Client: The target is pseudo histidine-containing phosphotransfer protein 2: MEYSNLRRQIIFMKKNLFDQGYLDEQFNQLEELQDESSPNFVEEVAALFFKDSSRLLTNIEQAIDKYPQDFYRLDSLVQQLKGSGSSIGALRMKNECSVFKVNCNDRNLEGCRRSLQKMKREHATLKQKLESYFQLLRQVGPRDYAVSSRK
The starting nanobody is: AVQLQASGGGFVQPGGSLRLSCAASGFSFIIFSMGWFRQAPGKEREFVSAINLFRGTTYYADSVKGRFTISRDNSKNTVYLQMNSLRAEDTATYYCAAGNRAGSTEPSDYDYWGQGTQVTVSS

Structure prediction before any mutation:
Amino acid sequence: MEYSNLRRQIIFMKKNLFDQGYLDEQFNQLEELQDESSPNFVEEVAALFFKDSSRLLTNIEQAIDKYPQDFYRLDSLVQQLKGSGSSIGALRMKNECSVFKVNCNDRNLEGCRRSLQKMKREHATLKQKLESYFQLLRQVGPRDYAVSSRK
Amino acid sequence: AVQLQASGGGFVQPGGSLRLSCAASGFSFIIFSMGWFRQAPGKEREFVSAINLFRGTTYYADSVKGRFTISRDNSKNTVYLQMNSLRAEDTATYYCAAGNRAGSTEPSDYDYWGQGTQVTVSS
């Protein structure tokens, strides 16, 4: 596959991820840490994020079912998810975590449930988009991995 | 629960040494930097030192450069601040902080803060 065509696709895909609010500038800082000694660093960090965030989403769902009046527990769990999203620049996820925290402060259980469903959708969407982005990056190889350091 | 546990403070004479430690626990995500800030009564919180946990790059306030050394423990998510040649003006509550950004001297770049440990330097 031609490198110039792949490089244009990578630049366009990354620009769309930022323009649509899926990623924030922390993702660029993450890419800046990747080098020859850690050639898959960004993808590895993203994989850890999705593993941990899936576990946290399950824990939040279980806590809503088991302890629906324990908003301190719910707030604590979503704060961990918000921190995890911050580590990779998952902006839509972070924003929805903030909405969940507002619902916790208001003791609004139905608001928490609605926010959880939105978080699950945003999580799945981001996972699909980043998997597509990393698949495209793998096709160009390590030398071209930092093809777009701009937004 | 996410926690930063700072310890190692105490009372010391001028010219003495102390070693602070900060242990991070309960994090389900990657922390990119950890640092120390301090606050004396009636004063603003000020930057002391920070370390980038991936590159090992260290940062120091001019007032402590050459006297303080920040380091990390690869196995425990723990950072240390070795404080040598302590002066009366080093008296403060020392706060450990952790952030999702790759190295910074700005408090606003640190999202998690410990409770603090007191350092008192007096004759």

Consultant: Every structure and effect discussed here is a prediction, and none rests on a binding measurement.

Client: What does S28L/F54L/N100Q do to the nanobody?

Consultant: It is predicted to weaken binding. The changes fall in CDR1, CDR2 and CDR3, respectively. Neither this variant nor the start can be placed reliably on the target, so contacts cannot explain the difference. The start remains the best design so far.

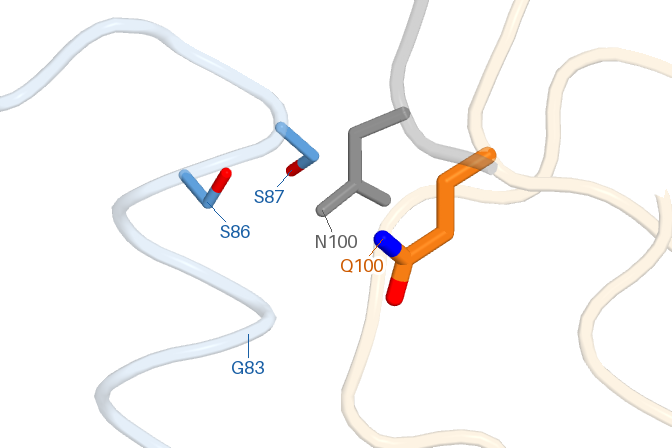
N100Q is shown with target G83, S86 and S87, with the old side chain gray, the new one orange and target residues blue. Throughout, dashed lines are the polar contacts of just the one model drawn; the text counts only contacts that most of the models share.

Client: What about S28T/F29S/A102V?

Consultant: Predicted affinity increases greatly, and all three changes carry forward. A credible binding pose now emerges. In CDR3, V102 lies against target Q29 and L33, and its backbone hydrogen-bonds to target Q26. In CDR1, S29 rests on target S84, while T28 grazes target D52 and Q80. Valine offers more nonpolar surface than alanine, and removing the bulky phenylalanine may let CDR1 settle, but no single change can take the credit.

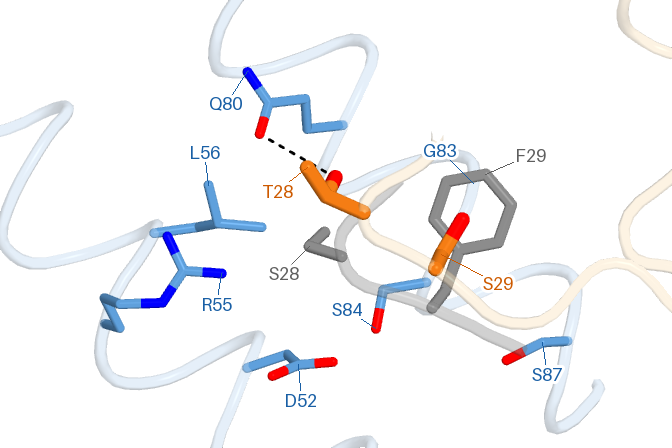
F29S and S28T are shown with target D52, R55, L56, Q80, G83, S84 and S87.

Client: How does F54R/R101L/G103S compare with that design?

Consultant: It scores far below it and has no reliable pose. Beforehand, binder F54 leans on target L33 and F41, while R101 in CDR3 forms a salt bridge with target D24 and lies along target Q26. Binder G103 has no lasting contact. Leucine cannot keep the salt bridge, which plausibly contributes to the loss.

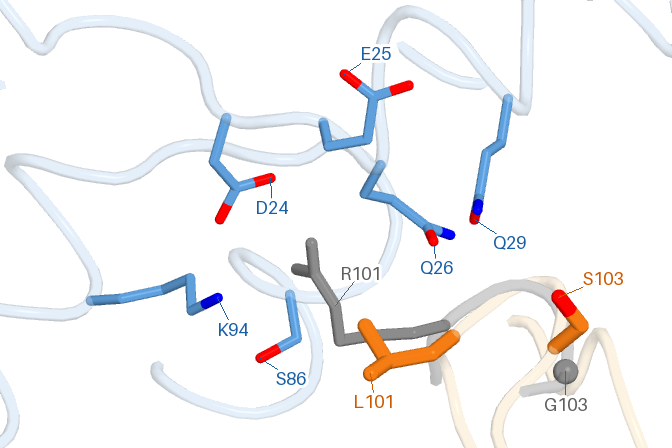
R101L and G103S are shown with target D24, E25, Q26, Q29, S86 and K94.

Client: And F54R/N100R/R101L?

Consultant: This is also predicted to bind much worse, with its placement uncertain. In the best design so far, N100 nestles against target G83, S86 and S87, and its backbone hydrogen-bonds to target Q26. Arginine may be too long to sit so close to that helix. However, the variant repeats F54R/R101L, so the effect of N100R cannot be separated.

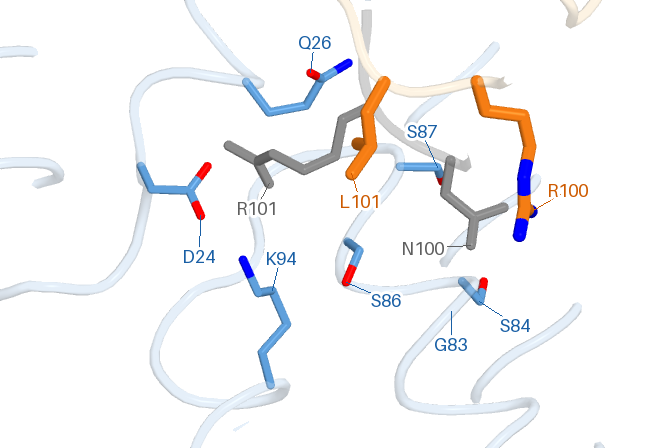
N100R and R101L are shown with target D24, Q26, G83, S84, S86, S87 and K94.

Client: What happens with N52Q/F54R/E106R?

Consultant: It is predicted to strengthen binding and becomes the best design so far. Binder R54 keeps the phenylalanine's contacts with target L33 and F41 and adds a hydrogen bond to target S38. Arginine's nonpolar stem and polar tip seem suited to that mixed surface. Binder position 52 only brushes target L33 before and after, and 106 has no steady contact either way. Elsewhere, binder R55 and R101 gain hydrogen bonds to the backbones of target E32 and S86, respectively. Since F54R is accommodated here, R101L becomes the likelier shared cause of the previous two losses.

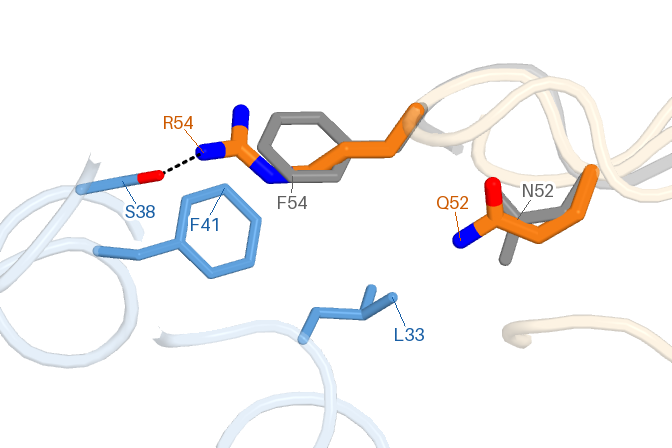
F54R and N52Q are shown with target L33, S38 and F41.

Client: Where does S29K/Q52F/V102Q land?

Consultant: It scores far below the best design so far, without a dependable pose. Binder V102 had covered target Q29 and L33, and polar glutamine may be a poor partner for the leucine. The other changes add bulk where binder S29 met target S84 and binder Q52 skimmed target L33, so crowding is also possible.

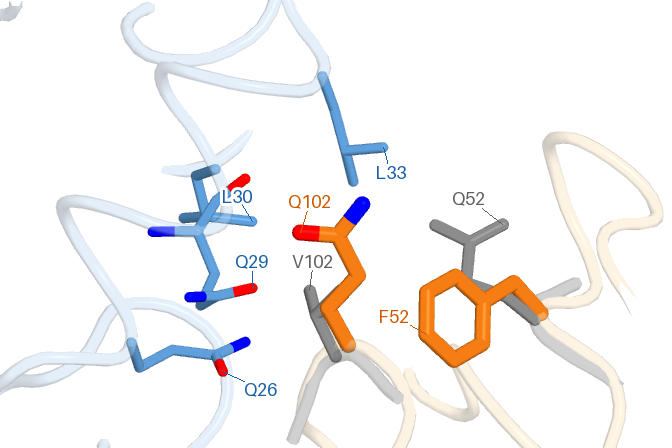
V102Q and Q52F are laid onto the earlier design's pose, with target Q26, Q29, L30 and L33.

Client: What is the effect of T28S/R55T/Y112E?

Consultant: Predicted affinity decreases sharply. Binder R55, in CDR2, had formed a salt bridge with target D35, hydrogen-bonded to the backbone of target E32 and L33, and rested against that leucine. The short, neutral threonine keeps only a glancing contact with target L33, probably a major cost. Binder position 28 also trades a hydrogen bond to target Q80 for faint contacts with target D52 and R55, and binder 112 loses its light touch on target G83.

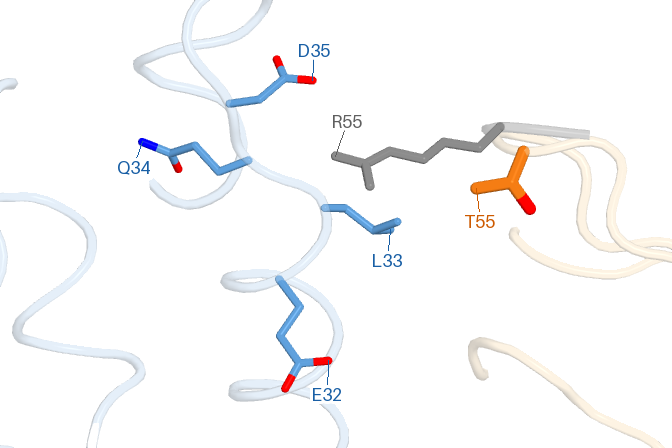
R55T is shown with target E32, L33, Q34 and D35.

Client: How about S29H/Q52F/N100H?

Consultant: It is predicted to bind much worse. The local contacts do not explain this: binder H29 leaves target S84 for L48 and a hydrogen bond to D52, binder F52 sits against target L33 and F41, and binder H100 keeps the asparagine's contacts. But the pose shifts. Binder R54 loses its hydrogen bond to target S38, binder F32 moves from target F41 to V45, and binder I30 from target V45 to S84. The larger rings may gain their contacts at the expense of the overall fit.

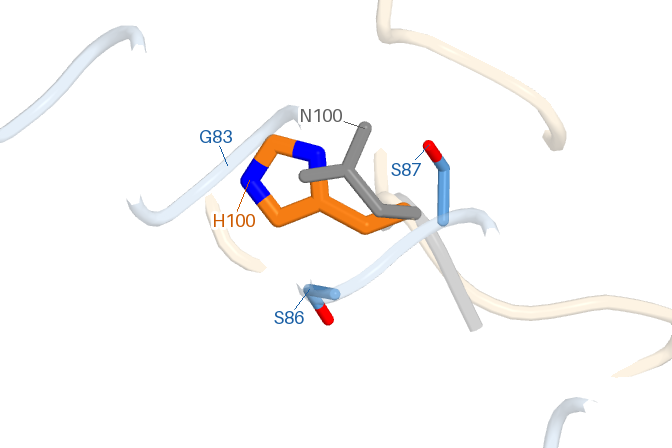
N100H is shown with target G83, S86 and S87.

Client: What does R55F/N100R/R101Q do?

Consultant: It is predicted to weaken binding greatly, and no trustworthy pose remains. Neutral side chains at binder 55 and 101 cannot form the salt bridges to target D35 and D24. The new arginine at 100, where asparagine fitted against target G83, S86 and S87, does not compensate, suggesting that the location of positive charge matters.

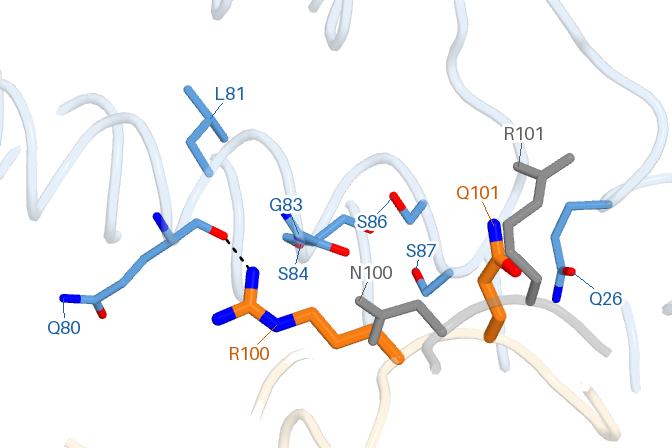
N100R and R101Q are shown with target Q26, Q80, L81, G83, S84, S86 and S87.

Client: And S29G/R54Q/V102K?

Consultant: That scores far below the best design so far and cannot be placed with confidence. Lysine brings a charge to where binder V102 met target Q29 and the nonpolar L33. Glutamine at binder 54 may not span target L33, F41 and S38 as arginine does, and glycine at 29 removes a side chain beside target S84. Any of these could contribute.

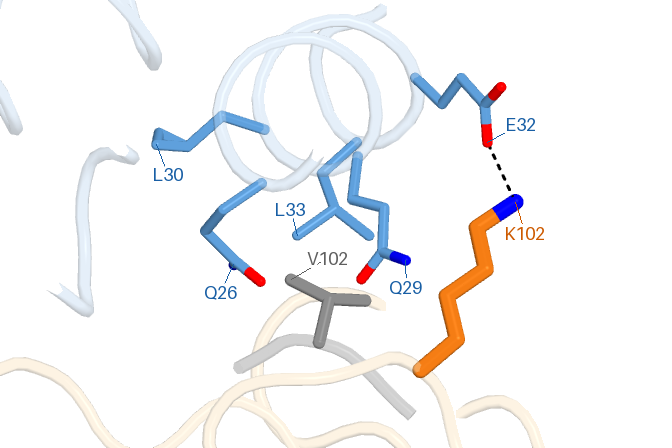
V102K is shown with target Q26, Q29, L30, E32 and L33.

Client: What comes of S33L/D111L?

Consultant: Predicted affinity increases, and both changes are kept. Binder position 33, in CDR1, has no steady target contact as either residue. Binder 111, in CDR3, merely swaps a faint contact with target S86 for one with G83. Elsewhere, binder N100 replaces its packing against target G83 with a hydrogen bond to that residue's backbone, and binder R101 settles against target S86. Binder S29 and F32 lose their packing with target S84 and S87, respectively. The benefit may come indirectly from reshaped loops, though the contacts do not establish that.

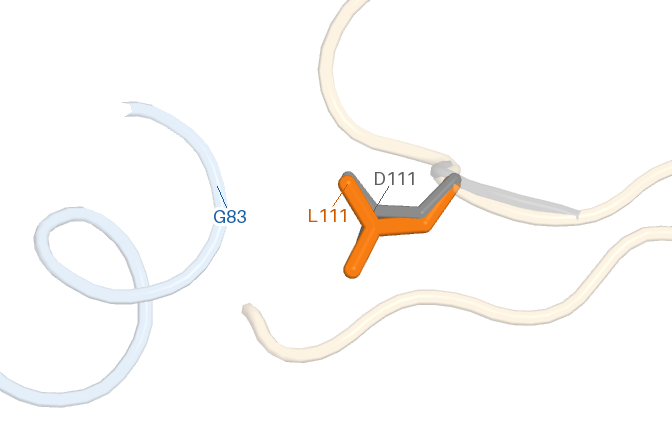
D111L is shown with target G83, with the old binder laid onto the new pose.

Client: How does I30M/F32M/R54I fare?

Consultant: It is predicted to bind far worse, with no well-defined pose. All three original residues contact target F41. Binder F32 also meets target L30 and L33, while binder R54 reaches target L33 and S38. Flexible methionines in CDR1 may fit this hydrophobic patch less snugly, and isoleucine's side chain cannot hydrogen-bond to the serine.

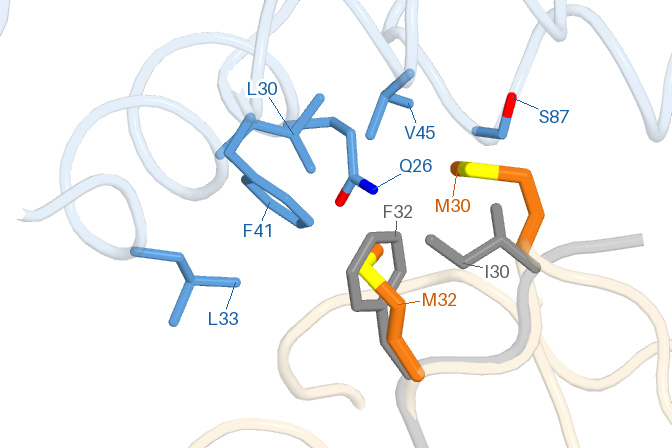
F32M and I30M are laid onto the earlier design's pose, with target Q26, L30, L33, F41, V45 and S87.

Client: What about Q52N/R54Y/R106E?

Consultant: It scores below the best design so far. Binder Y54 still lies on target F41 but gives up the contact with target L33 and the hydrogen bond to target S38. The other changes restore starting residues without altering their contacts: binder 52 still grazes target L33, and 106 still has no steady partner. That points to position 54, although the charge reversal at 106 could also matter.

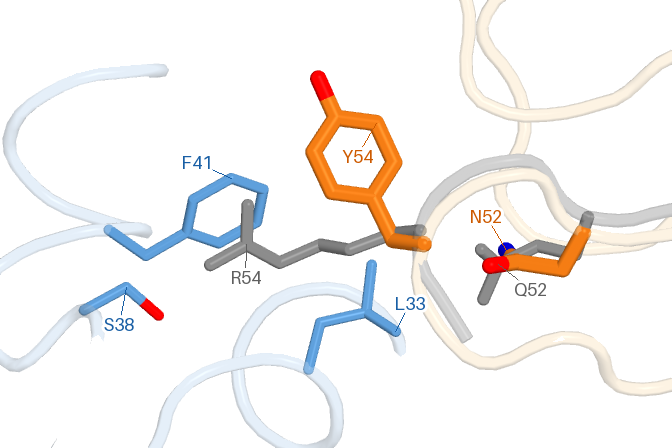
R54Y and Q52N are shown with target L33, S38 and F41.

Client: What happens with R101K/V102I/G103P?

Consultant: Predicted affinity decreases steeply, and the pose becomes uncertain. Lysine keeps the charge of binder R101 but may not reach both target D24 and the backbone of target S86. Isoleucine could overfill the space that binder V102 occupies among target Q26, Q29, L30 and L33. Binder G103 only skims target Q29, yet proline restricts the backbone and might distort CDR3 by itself, so the two conservative changes cannot be judged separately.

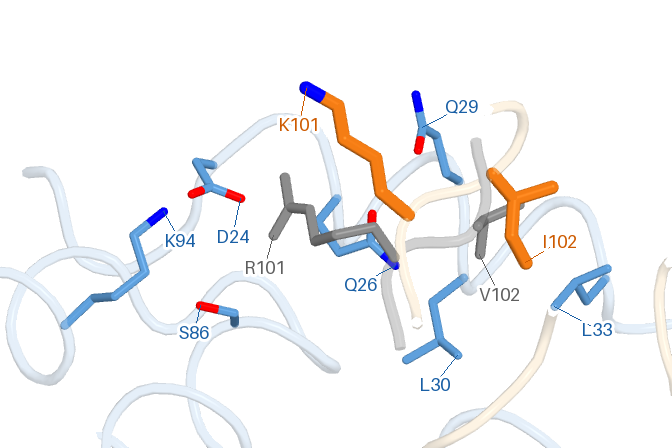
R101K and V102I are shown with target D24, Q26, Q29, L30, L33, S86 and K94.

Client: And I30Y/F32W/R55N?

Consultant: This variant is predicted to bind much worse and lacks a convincing pose. Larger aromatics may crowd target L30, L33 and F41, the patch covered by binder I30 and F32. Asparagine at binder 55 also removes the charge that paired with target D35.

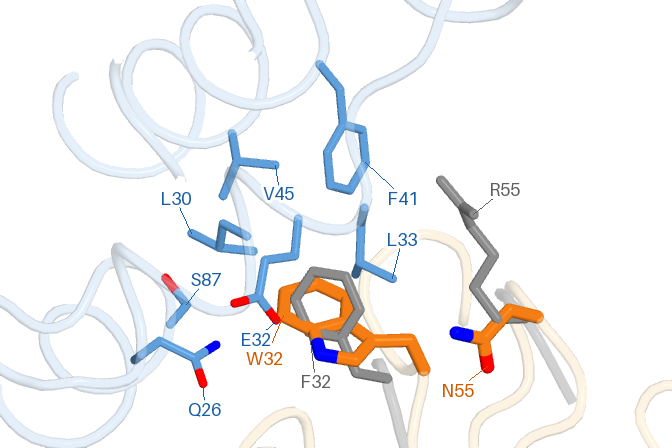
F32W and R55N are laid onto the earlier design's pose, with target Q26, L30, E32, L33, F41, V45 and S87.

Client: What does F32L/R55I/V102A do?

Consultant: It is predicted to weaken binding severely, again leaving the placement unresolved. Binder F32 and V102 both press against target L30 and L33, and smaller residues probably cover them less well. Isoleucine at binder 55 cannot keep the salt bridge to target D35, so packing and charge may both contribute.

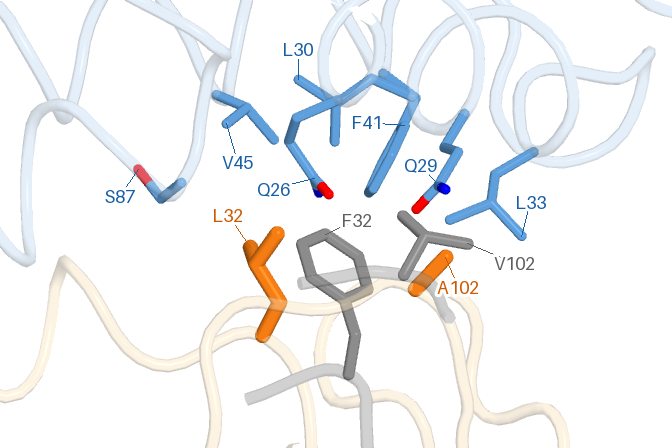
F32L and V102A are shown with target Q26, Q29, L30, L33, F41, V45 and S87.

Client: Which design is best overall?

Consultant: The one carrying S28T/F29S/S33L/N52Q/F54R/A102V/E106R/D111L. It scores far above the start and has a confidently predicted interface.
Its sequence is: AVQLQASGGGFVQPGGSLRLSCAASGFTSIIFLMGWFRQAPGKEREFVSAIQLRRGTTYYADSVKGRFTISRDNSKNTVYLQMNSLRAEDTATYYCAAGNRVGSTRPSDYLYWGQGTQVTVSS

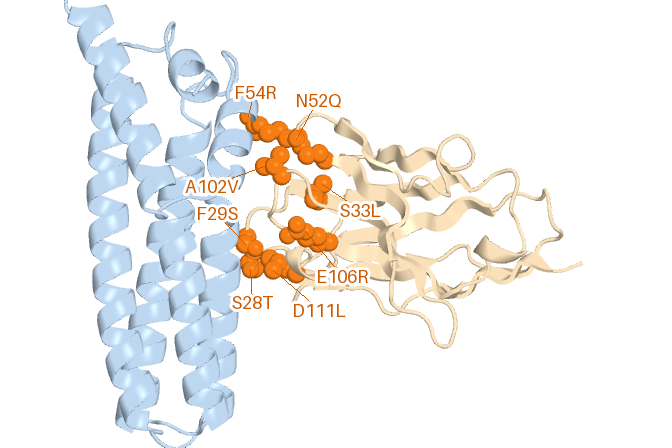
The whole final complex is shown with the target pale blue, the binder pale orange and side chains that differ from the start as orange spheres.

Client: What does this target want from a binder?

Consultant: The predictions favor close hydrophobic cover of target L30, L33 and F41, supplied by binder I30, F32 and V102: a phenyl ring alongside compact, branched side chains.

Around that patch, they favor three binder arginines. R54 lies across target L33 and F41 and hydrogen-bonds to S38. R55 pairs with target D35 and bonds to the backbone of target L33. R101 pairs with target D24 and bonds to the backbone of target S86, despite the like charge of target K94 nearby. A small polar residue, asparagine, suits binder 100 against target G83, S86 and S87, while the backbones of binder 100 and 102 hydrogen-bond to target Q26.

Because the changes come in groups, each preference is an inference. With that caution, the predictions argue against removing those arginines, putting polar or charged residues at binder 102, enlarging or shrinking the hydrophobic side chains, and adding bulk at binder 29 or 100, even when new local contacts appear.